Antibody recognition of a polymerase beta-type nucleotidyltransferase domain

The target is a polymerase beta nucleotidyltransferase domain-containing protein from the Bacteroidota/Chlorobiota group, and the sequence used here may represent only one domain of it. The site spans several helices and the strands and loops beside them, mixing hydrophobic and charged side chains. The binder is an antibody Fv. Every structure and binding outcome described here is a computational prediction, not a measurement.

Target sequence: MDAILKNKIRGFFKDKPVLKAYLFGSHANGTSAQNSDIDILVELDHSQPIGLKFVRMQLELEELLNSKVDLVTARSLSKYILPEVERKKELIYER

Starting antibody: VH: EVKLLESGGGLVQPGGSLKLSCAASGFTSSYYSMNWVRQAPGKGLEWIGEINQEGTVINYTPSLKDKFIISRDNAKNTLYLQMIKVRSEDTALYYCVRGKYSPRPFASWGQGTLVTVSA VL: QAVVTQESALTTSPGETVTLTCRSSTGAVLAEDRYNWVQEKPDHLFTGLIGGPVFRAPGVPARFSGSLIGDKAALTITGAQTEDEAIYFCALWIDGLWVFGGGTKLTVL

Predicted structure:
């Protein structure tokens, strides 16, 4: 993923209820095809209500990046997949 | 158009084995996790397990872990379910379902393939 | 072991609004959680309807909508039609596993 896209993602999360965001999947390991989805793992700031803000973040990222975005939390991953993701993820945003 | 087509079902004796296939078309299968789900006659749905995009990590319903082997061949856009030492309670329609990790629908289902376990 | 609970049966009429619910035995369903609504029509025809709180699958009529009501996932059919008579399954991702509810038989008379 190029630096311009990473900078857009960093700017996006600054005013969101997110503590950290990581790129993972094909875009993190350089195997992405032109039309592959962008996989982003987030650590949410549960000190504030999240609710439908999660859905809005996913939709707004898709518009910002002009691509399909899979916004996920660790809770959405199995105990077998999570270690694989944790090993290969790239930190792109931290509050 | 996304299509999923299950095959390989049929009549099998208790203690036998059977390998089901799911042919995928209309999408790049290596970008998606895949799932097997079954429905016994007159019963609800039961999730069997999922396999990741590369086919390297499989997550099973714990009670079914030793009964089934999920695998995939991304070059052939094909998902597999190997059934081992089948019993009568394994009689069901078996479905493949395309998945993702994000909160997105199980939009794409196959039509199912019937496995009948009878003595 | 986690249990997913749905109404066993509901009856509605054409043009009416009906809401189906889906409860986890382990806690509230959150907007960021994975969950699905699936329709079964005769001859075991399964169609994915809704994922997460609001994501409608392609080709699903707009009268089907998802929401969260209290601690539950909900499926609402606004202006039910006779062809909506079906069995509706909820699936929740709980502790790394998909768990299906028992299904709701919806009758439209």
């Amino acid at each position: 993923m190029d630096a311009i896209l990473k900078n857009k993602i960093r700017g996006f999360f600054k005013d969101k209820p997110v503590l950290k965001a990581y790129l993972f999947g094909s875009h993190a390991n350089g195997t992405s095809a032109q039309n592959s989805d962008i996989d982003i793992l987030v650590e949410l700031d549960h000190s504030q209500p999240i609710g439908l803000k999660f859905v809005r973040m996913q939709l707004e990222l898709e518009e910002l990046l002009n691509s399909k975005v899979d916004l996920v939390t660790a809770r959405s991953l199995s105990k077998y997949i999570l270690p694989e993701v944790e090993r290969k993820k790239e930190l792109i945003y931290e509050r | 158009e996304v299509k999923l087509l299950e095959s390989g079902g049929g009549l099998v004796q208790p203690g036998g084995s059977l390998k089901l296939s799911c042919a995928a078309s209309g999408f790049t299968s290596s970008y998606y996790s895949m799932n097997w789900v079954r429905q016994a006659p007159g019963k609800g749905l039961e999730w069997i397990g999922e396999i990741n995009q590369e086919g390297t990590v499989i997550n099973y319903t714990p009670s079914l872990k030793d009964k089934f082997i999920i695998s995939r061949d991304n070059a052939k856009n094909t998902l597999y379910l190997q059934m081992i030492k089948v019993r009568s309670e394994d009689t069901a329609l078996y479905y493949c379902v395309r998945g993702k990790y994000s909160p997105r629908p199980f939009a794409s289902w196959g039509q199912g393939t019937l496995v009948t376990v009878s003595a | 072991q986690a249990v997913v609970t749905q109404e066993s049966a509901l009856t509605t009429s054409p043009g009416e609004t009906v809401t189906l619910t889906c409860r986890s035995s382990t806690g509230a369903v959150l907007a960021e959680d994975r969950y699905n609504w699936v329709q079964e029509k005769p001859d075991h025809l399964f169609t994915g309807l809704i994922g997460g709180p609001v994501f409608r699958a392609p080709g699903v009529p707009a009268r089907f909508s998802g929401s969260l009501i209290g601690d539950k996932a909900a499926l609402t059919i606004t202006g039910a039609q006779t062809e909506d008579e079906a069995i509706y399954f909820c699936a929740l991702w709980i502790d790394g596993l998909w768990v299906f509810g028992g299904g709701t038989k919806l009758t439209v008379l």

Heavy- and light-chain residues carry the prefixes H: and L: and are numbered sequentially along each chain, not by an antibody numbering scheme. Residues without a prefix belong to the target. Each variant is made from the best design so far and compared with it.

Taken on its own, L:A28N is predicted to disfavor binding strongly. L:Ala28, in CDR-L1, only grazes Arg75, and with asparagine there the antibody cannot be placed reliably on the target. So slight a contact does not explain the loss, though the larger, polar side chain may disturb the loop. The swap is dropped.

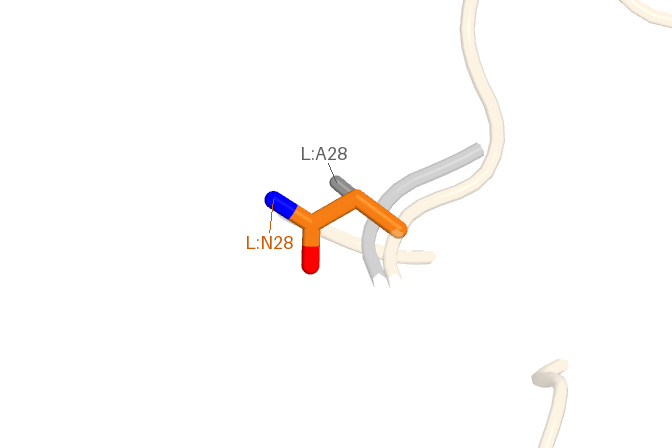
Close-up of L:A28N, with the old side chain in gray and the new one in orange; target residues, blue in these close-ups, are too distant to appear here. In every panel, a dashed line is a polar contact in that particular model; some don't hold up in repeat predictions, and the text doesn't count them.

Once L:E32K and L:R34K are in the sequence, predicted affinity is much lower. In the starting CDR-L1, L:Glu32 rests against Leu44 and Phe54, while L:Arg34 lies against Ser76 and hydrogen-bonds to its backbone. The variant has no dependable binding geometry and is discarded. Reversing the charge at L:32, near Arg75, is a plausible cause, but the loss of the arginine's guanidinium group could also contribute.

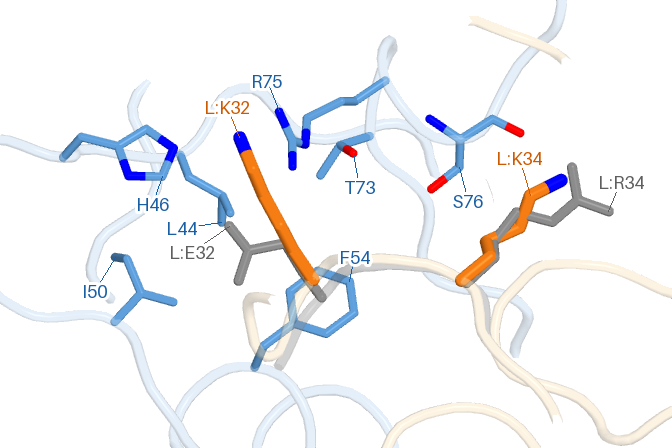
L:E32K and L:R34K laid onto the earlier design's pose, with Leu44, Phe54, Arg75 and Ser76 among the target residues drawn.

Once L:D33A is introduced, the antibody is expected to become a weaker binder. L:Asp33 forms a salt bridge with Arg75, whereas alanine makes no lasting contact, and H:Lys100 also loses its close contact with Asp70. The carboxylate probably helps anchor CDR-L1 to this positive charge, and the aspartate stays.

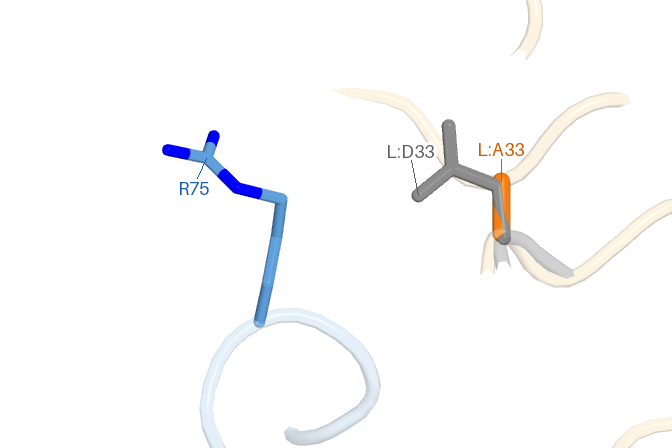
Close-up of L:D33A with target Arg75.

Taken together, H:Y31V, H:Y101L, L:E32H and L:R34N appear to disfavor binding in the model. Valine at H:31 gives up the tyrosine's contacts with Ala33 and Ser36. In CDR-H3, H:Tyr101 reaches Phe24, Leu77 and Ile81, but leucine reaches only Ile81. The light chain fares better: L:His32 keeps Leu44 and Phe54 and adds Thr73, and L:Asn34 preserves the bond to the Ser76 backbone. The lost contacts point toward the smaller heavy-chain side chains, although no swap is isolated. None is kept.

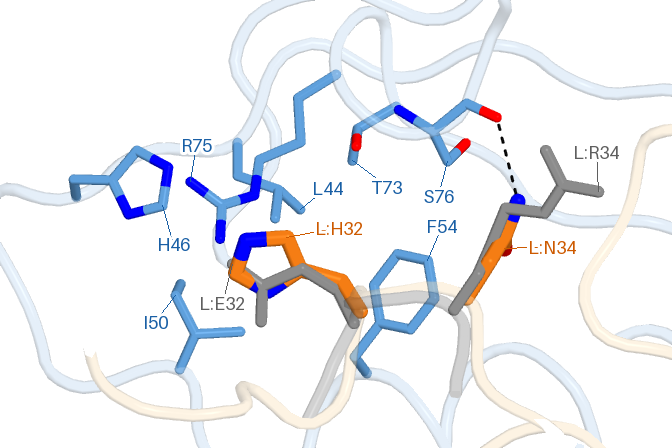
Close-up of L:E32H and L:R34N, with target residues including Leu44, Phe54, Thr73 and Ser76.

With H:Y31F, H:F106Y, L:A31D and L:P53A in the sequence, computed affinity is lower. H:Phe31 meets Ala33 and Ser36 just as tyrosine does, and neither residue at H:106 engages the target. L:Ala31 touches Gly51 and Leu52, but aspartate retains only Gly51, and alanine at L:53 loses the proline's contact with Val55. Poorer coverage of this hydrophobic helix may account for the result, and the starting design remains the best so far.

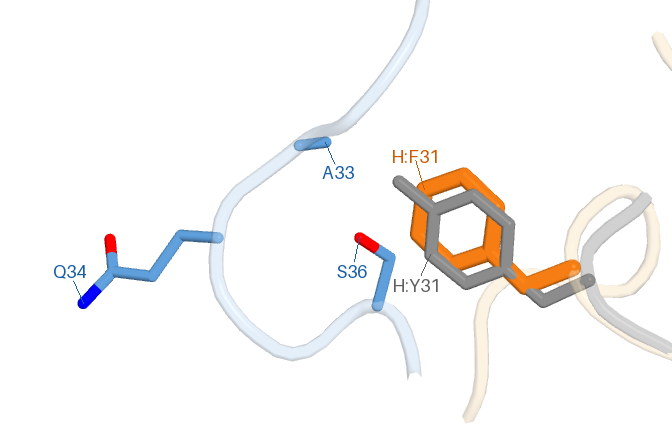
Close-up of H:Y31F with target Ala33, Gln34 and Ser36.

Introducing H:R104W gives a binder that is predicted to be weaker. H:Arg104, in CDR-H3, forms a salt bridge with Glu62 and a hydrogen bond to the Val69 backbone, and tryptophan replaces these with no steady interaction. Nearby, H:Ser102 switches from bonding Asp70 through its side chain to using its backbone, while L:Trp93 gains a bond to the Ser76 backbone. Aromatic bulk seems a poor substitute for a flexible cation here, and arginine is retained.

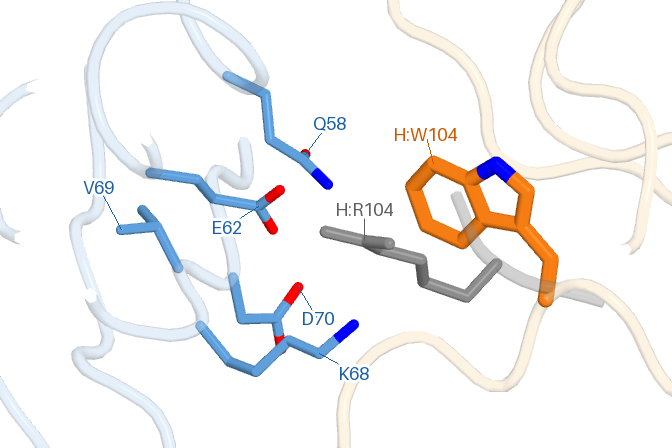
Close-up of H:R104W, with target residues including Glu62, Val69 and Asp70.

As a pair, H:S29D and H:Y31F are predicted to favor binding. Both lie in CDR-H1. H:Phe31 leaves Ala33 and Ser36 for the hydrophobic cluster of Phe24, Ile81 and Val85, and H:Ser30 gains hydrogen bonds to Ser26 and Asp39. H:Asp29, replacing a serine with no regular contact, sits against Asp37 and near Asp70, where like charges should repel. H:Asn59 and L:Trp93 lose contact with Ser78 and Leu77, respectively. Burial of the ring plausibly outweighs these costs, but the same phenylalanine does not move in the earlier variant, so it cannot take sole credit. Both swaps are carried forward.

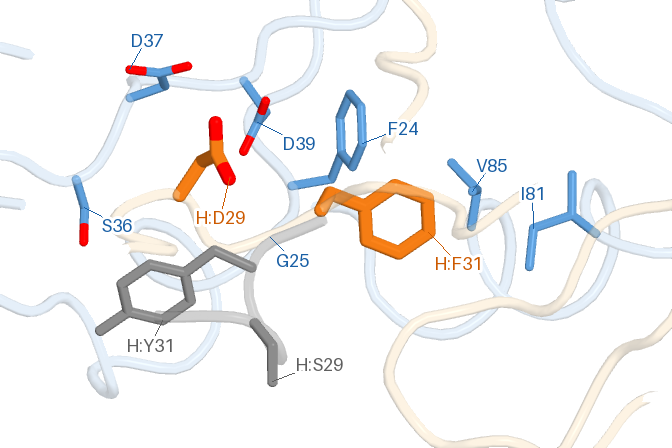
H:Y31F and H:S29D, with the old binder laid onto the new pose and target residues including Phe24, Asp37, Ile81 and Val85.

By itself, H:P105S appears to disfavor binding in the prediction. Neither proline nor serine holds a contact from this CDR-H3 position, yet the bonds from H:Arg104 to Val69 and from H:Ser30 to Ser26 disappear, as does the contact of L:Pro53 with Leu52. Proline restricts the backbone and may help set the loop's shape in this design. The swap is not adopted.

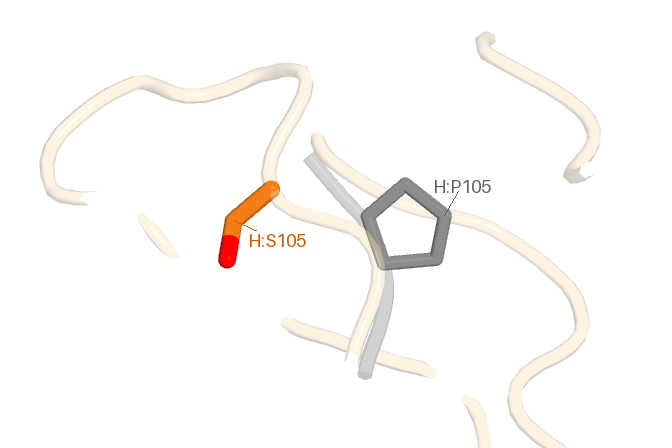
H:P105S, with the old binder laid onto the new pose and no target residue near enough to draw.

Once H:S30D and H:P105S are both in the sequence, predicted affinity is far lower. H:Ser30 hydrogen-bonds to Ser26 and Asp39. Aspartate keeps the Ser26 bond, touches Ser36 and bonds to the Asp37 backbone, but it brings negative charge close to both Asp37 and Asp39. H:Phe31 gains Gly25 and Glu84, while H:Pro103 loses Phe54 and the light chain loses contacts with Leu52. Repulsion may compound the cost of removing the proline, and the variant is set aside.

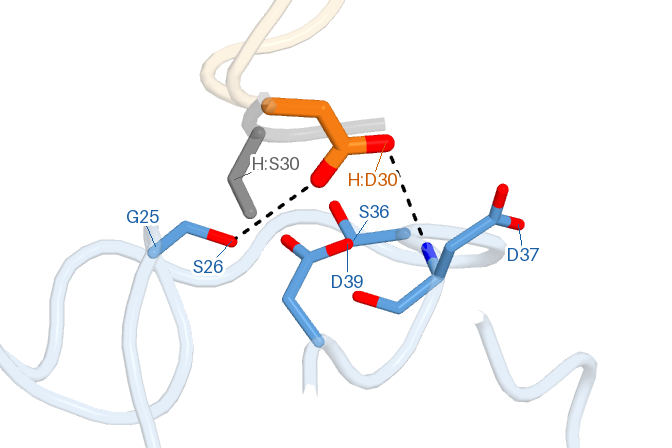
Close-up of H:S30D, with target residues including Ser26, Ser36, Asp37 and Asp39.

Once H:S30D, H:G99A, H:P105S and H:F106T are introduced, the antibody is modelled as a tighter binder. H:Asp30 gives up the serine's bonds to Ser26 and Asp39 and bonds to the Asp37 backbone, still near that residue's charge but now clear of Asp39. H:Ser105 brushes Asp70, and H:Arg104 gains Gln58 while losing its links to Val69 and Asp70. Positions H:99 and H:106 make no steady contact before or after. Since these two swaps are all that distinguish this variant from the preceding one, one or both must reverse the outcome, perhaps by reshaping the base of CDR-H3. All four are carried forward.

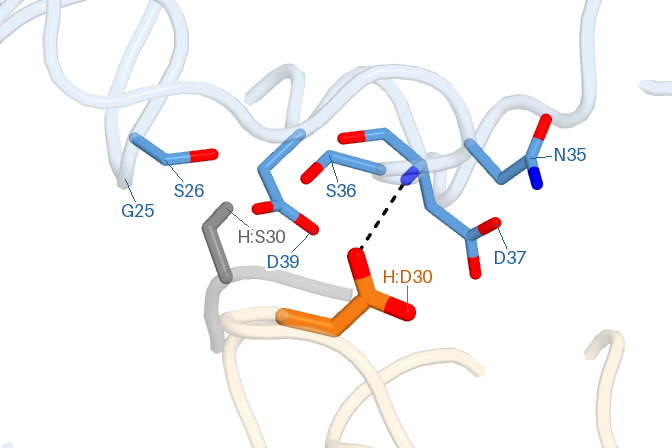
Close-up of H:S30D, with target residues including Ser26, Asn35, Asp37 and Asp39.

In combination, H:Y101V and L:E32K are predicted to disfavor binding strongly. H:Tyr101 covers Leu77 and Ile81 and uses its backbone to bond to Ser76, while L:Glu32 lies against Leu44, Phe54 and Thr73. After the swaps, no trustworthy complex emerges, and neither is kept. Both variants with lysine at L:32 behave this way, which casts suspicion on it, but valine also removes much of the surface that tyrosine offers.

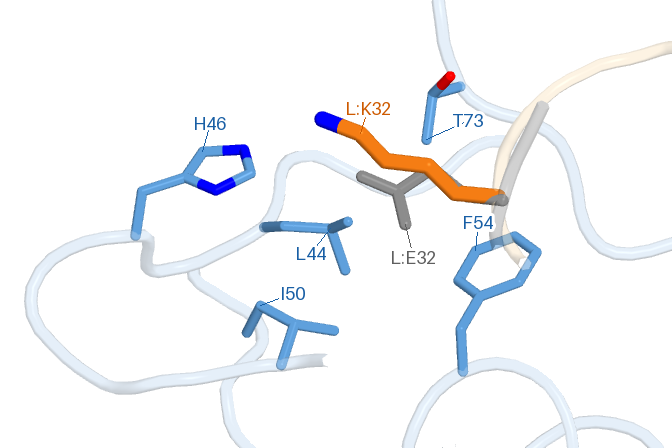
Close-up of L:E32K, with target residues including Leu44, Phe54 and Thr73.

With L:Y35L in the sequence, expected affinity is higher. Neither tyrosine nor leucine at this CDR-L1 position is in sustained contact with the target, so the contacts do not explain the gain. An effect on packing within the antibody is possible. This variant becomes the best design so far.

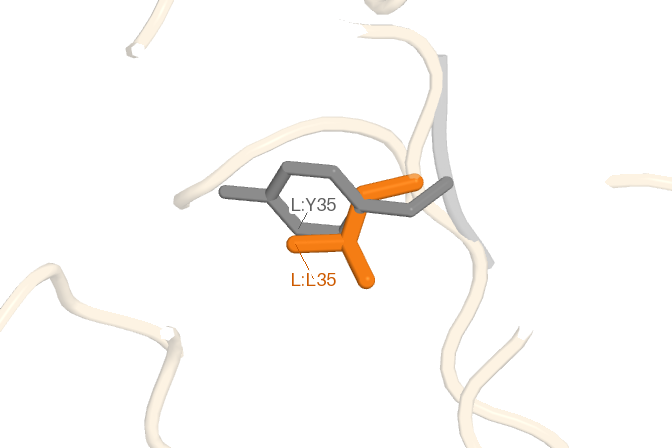
Close-up of L:Y35L, with no target residue near enough to draw.

Introducing H:S105G and L:F55L yields a much weaker predicted binder. L:Phe55, in CDR-L2, lies across Val55, Gln58 and Leu59 on a target helix, whereas leucine only skims the first two. Glycine at H:105 loses the serine's faint contact with Asp70 and may loosen CDR-H3. Either change could contribute, and both are dropped.

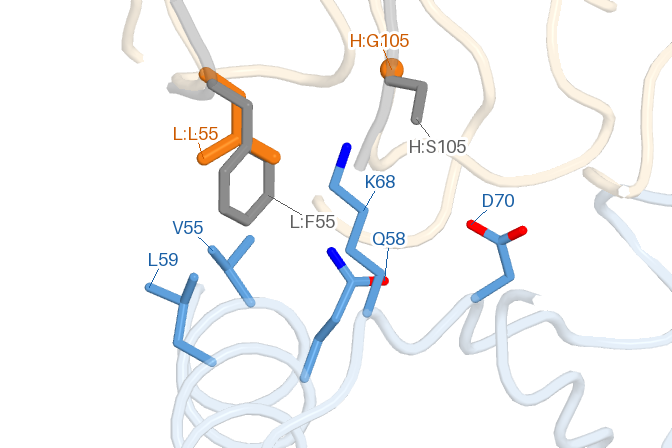
Close-up of L:F55L and H:S105G, with target residues including Val55, Gln58, Leu59 and Asp70.

Together, H:D29T and H:K100H appear to disfavor binding strongly in the model. H:Asp29 by now only brushes Ser26, Ser32, Ala33 and Ser36, and threonine settles against Ser36. H:Lys100 forms salt bridges with Asp37 and Asp70, which the shorter, mostly neutral histidine does not replace, and H:Asp30 ends up near the like charge of Asp70. Losing the cation amid so many carboxylates is the likelier cause, though it is not isolated. Neither swap is retained.

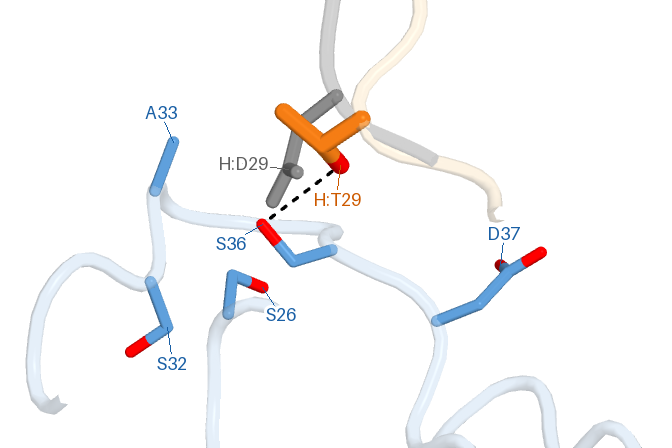
Close-up of H:D29T with target Ser26, Ser32, Ala33, Ser36 and Asp37.

Once H:F31L is in the sequence, computed affinity is lower. Leucine touches Phe24 and Val85 just as phenylalanine does, so the contacts alone give no explanation. The flat, larger ring may fill the space better or stack more favorably with Phe24. Phenylalanine stays.

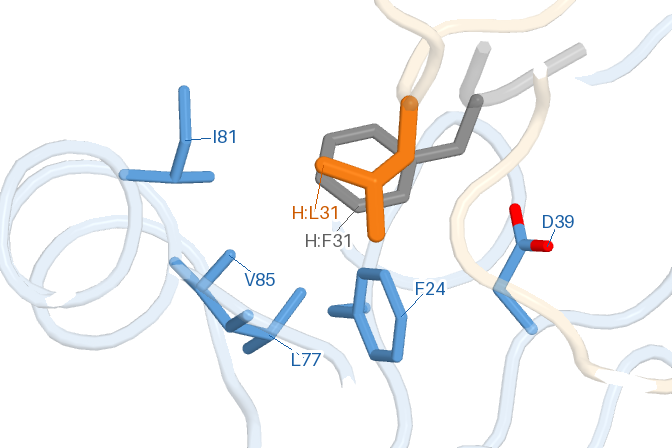
Close-up of H:F31L, with target residues including Phe24, Ile81 and Val85.

The best design overall carries H:S29D, H:S30D, H:Y31F, H:G99A, H:P105S, H:F106T and L:Y35L. It is predicted to bind far better than the starting antibody, with a confidently modelled interface.

Final antibody: VH: EVKLLESGGGLVQPGGSLKLSCAASGFTDDFYSMNWVRQAPGKGLEWIGEINQEGTVINYTPSLKDKFIISRDNAKNTLYLQMIKVRSEDTALYYCVRAKYSPRSTASWGQGTLVTVSA VL: QAVVTQESALTTSPGETVTLTCRSSTGAVLAEDRLNWVQEKPDHLFTGLIGGPVFRAPGVPARFSGSLIGDKAALTITGAQTEDEAIYFCALWIDGLWVFGGGTKLTVL

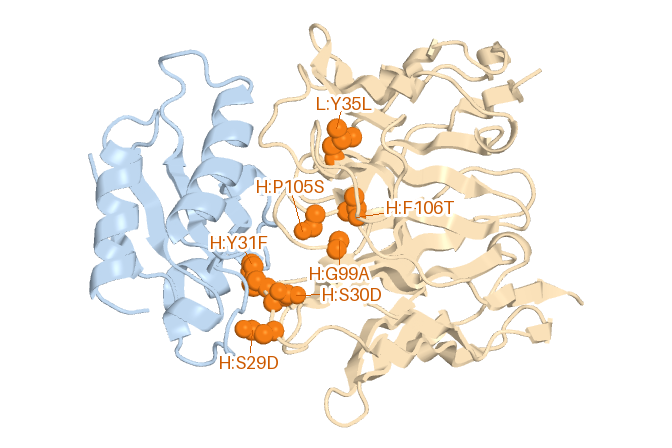
The whole final complex, with the target in pale blue, the binder in pale orange and the side chains that differ from the start as orange spheres.

Against this target, the predictions favor a binder that complements its charges and covers its hydrophobic patches. Single swaps support arginine at H:104 for Glu62, aspartate at L:33 for Arg75, and phenylalanine over leucine at H:31 for Phe24 and Val85. Combined swaps suggest, less directly, keeping lysine at H:100 between Asp37 and Asp70, tyrosine at H:101 over Leu77 and Ile81, and phenylalanine at L:55 along the Val55 helix. The interface also draws on L:Arg34 and L:Trp93, which bond to the target backbone at Ser76 and Arg75, and on CDR-H2, which meets Tyr80, Ile81 and Lys88.

The predictions argue against asparagine at L:28, against shrinking the contacting aromatic side chains and, tentatively, against lysine at L:32. Positions with little direct contact also matter. Leucine is favored over tyrosine at L:35, and aspartate at H:30 with serine at H:105 is favored only alongside the swaps at H:99 and H:106, so these residues are best treated as a set.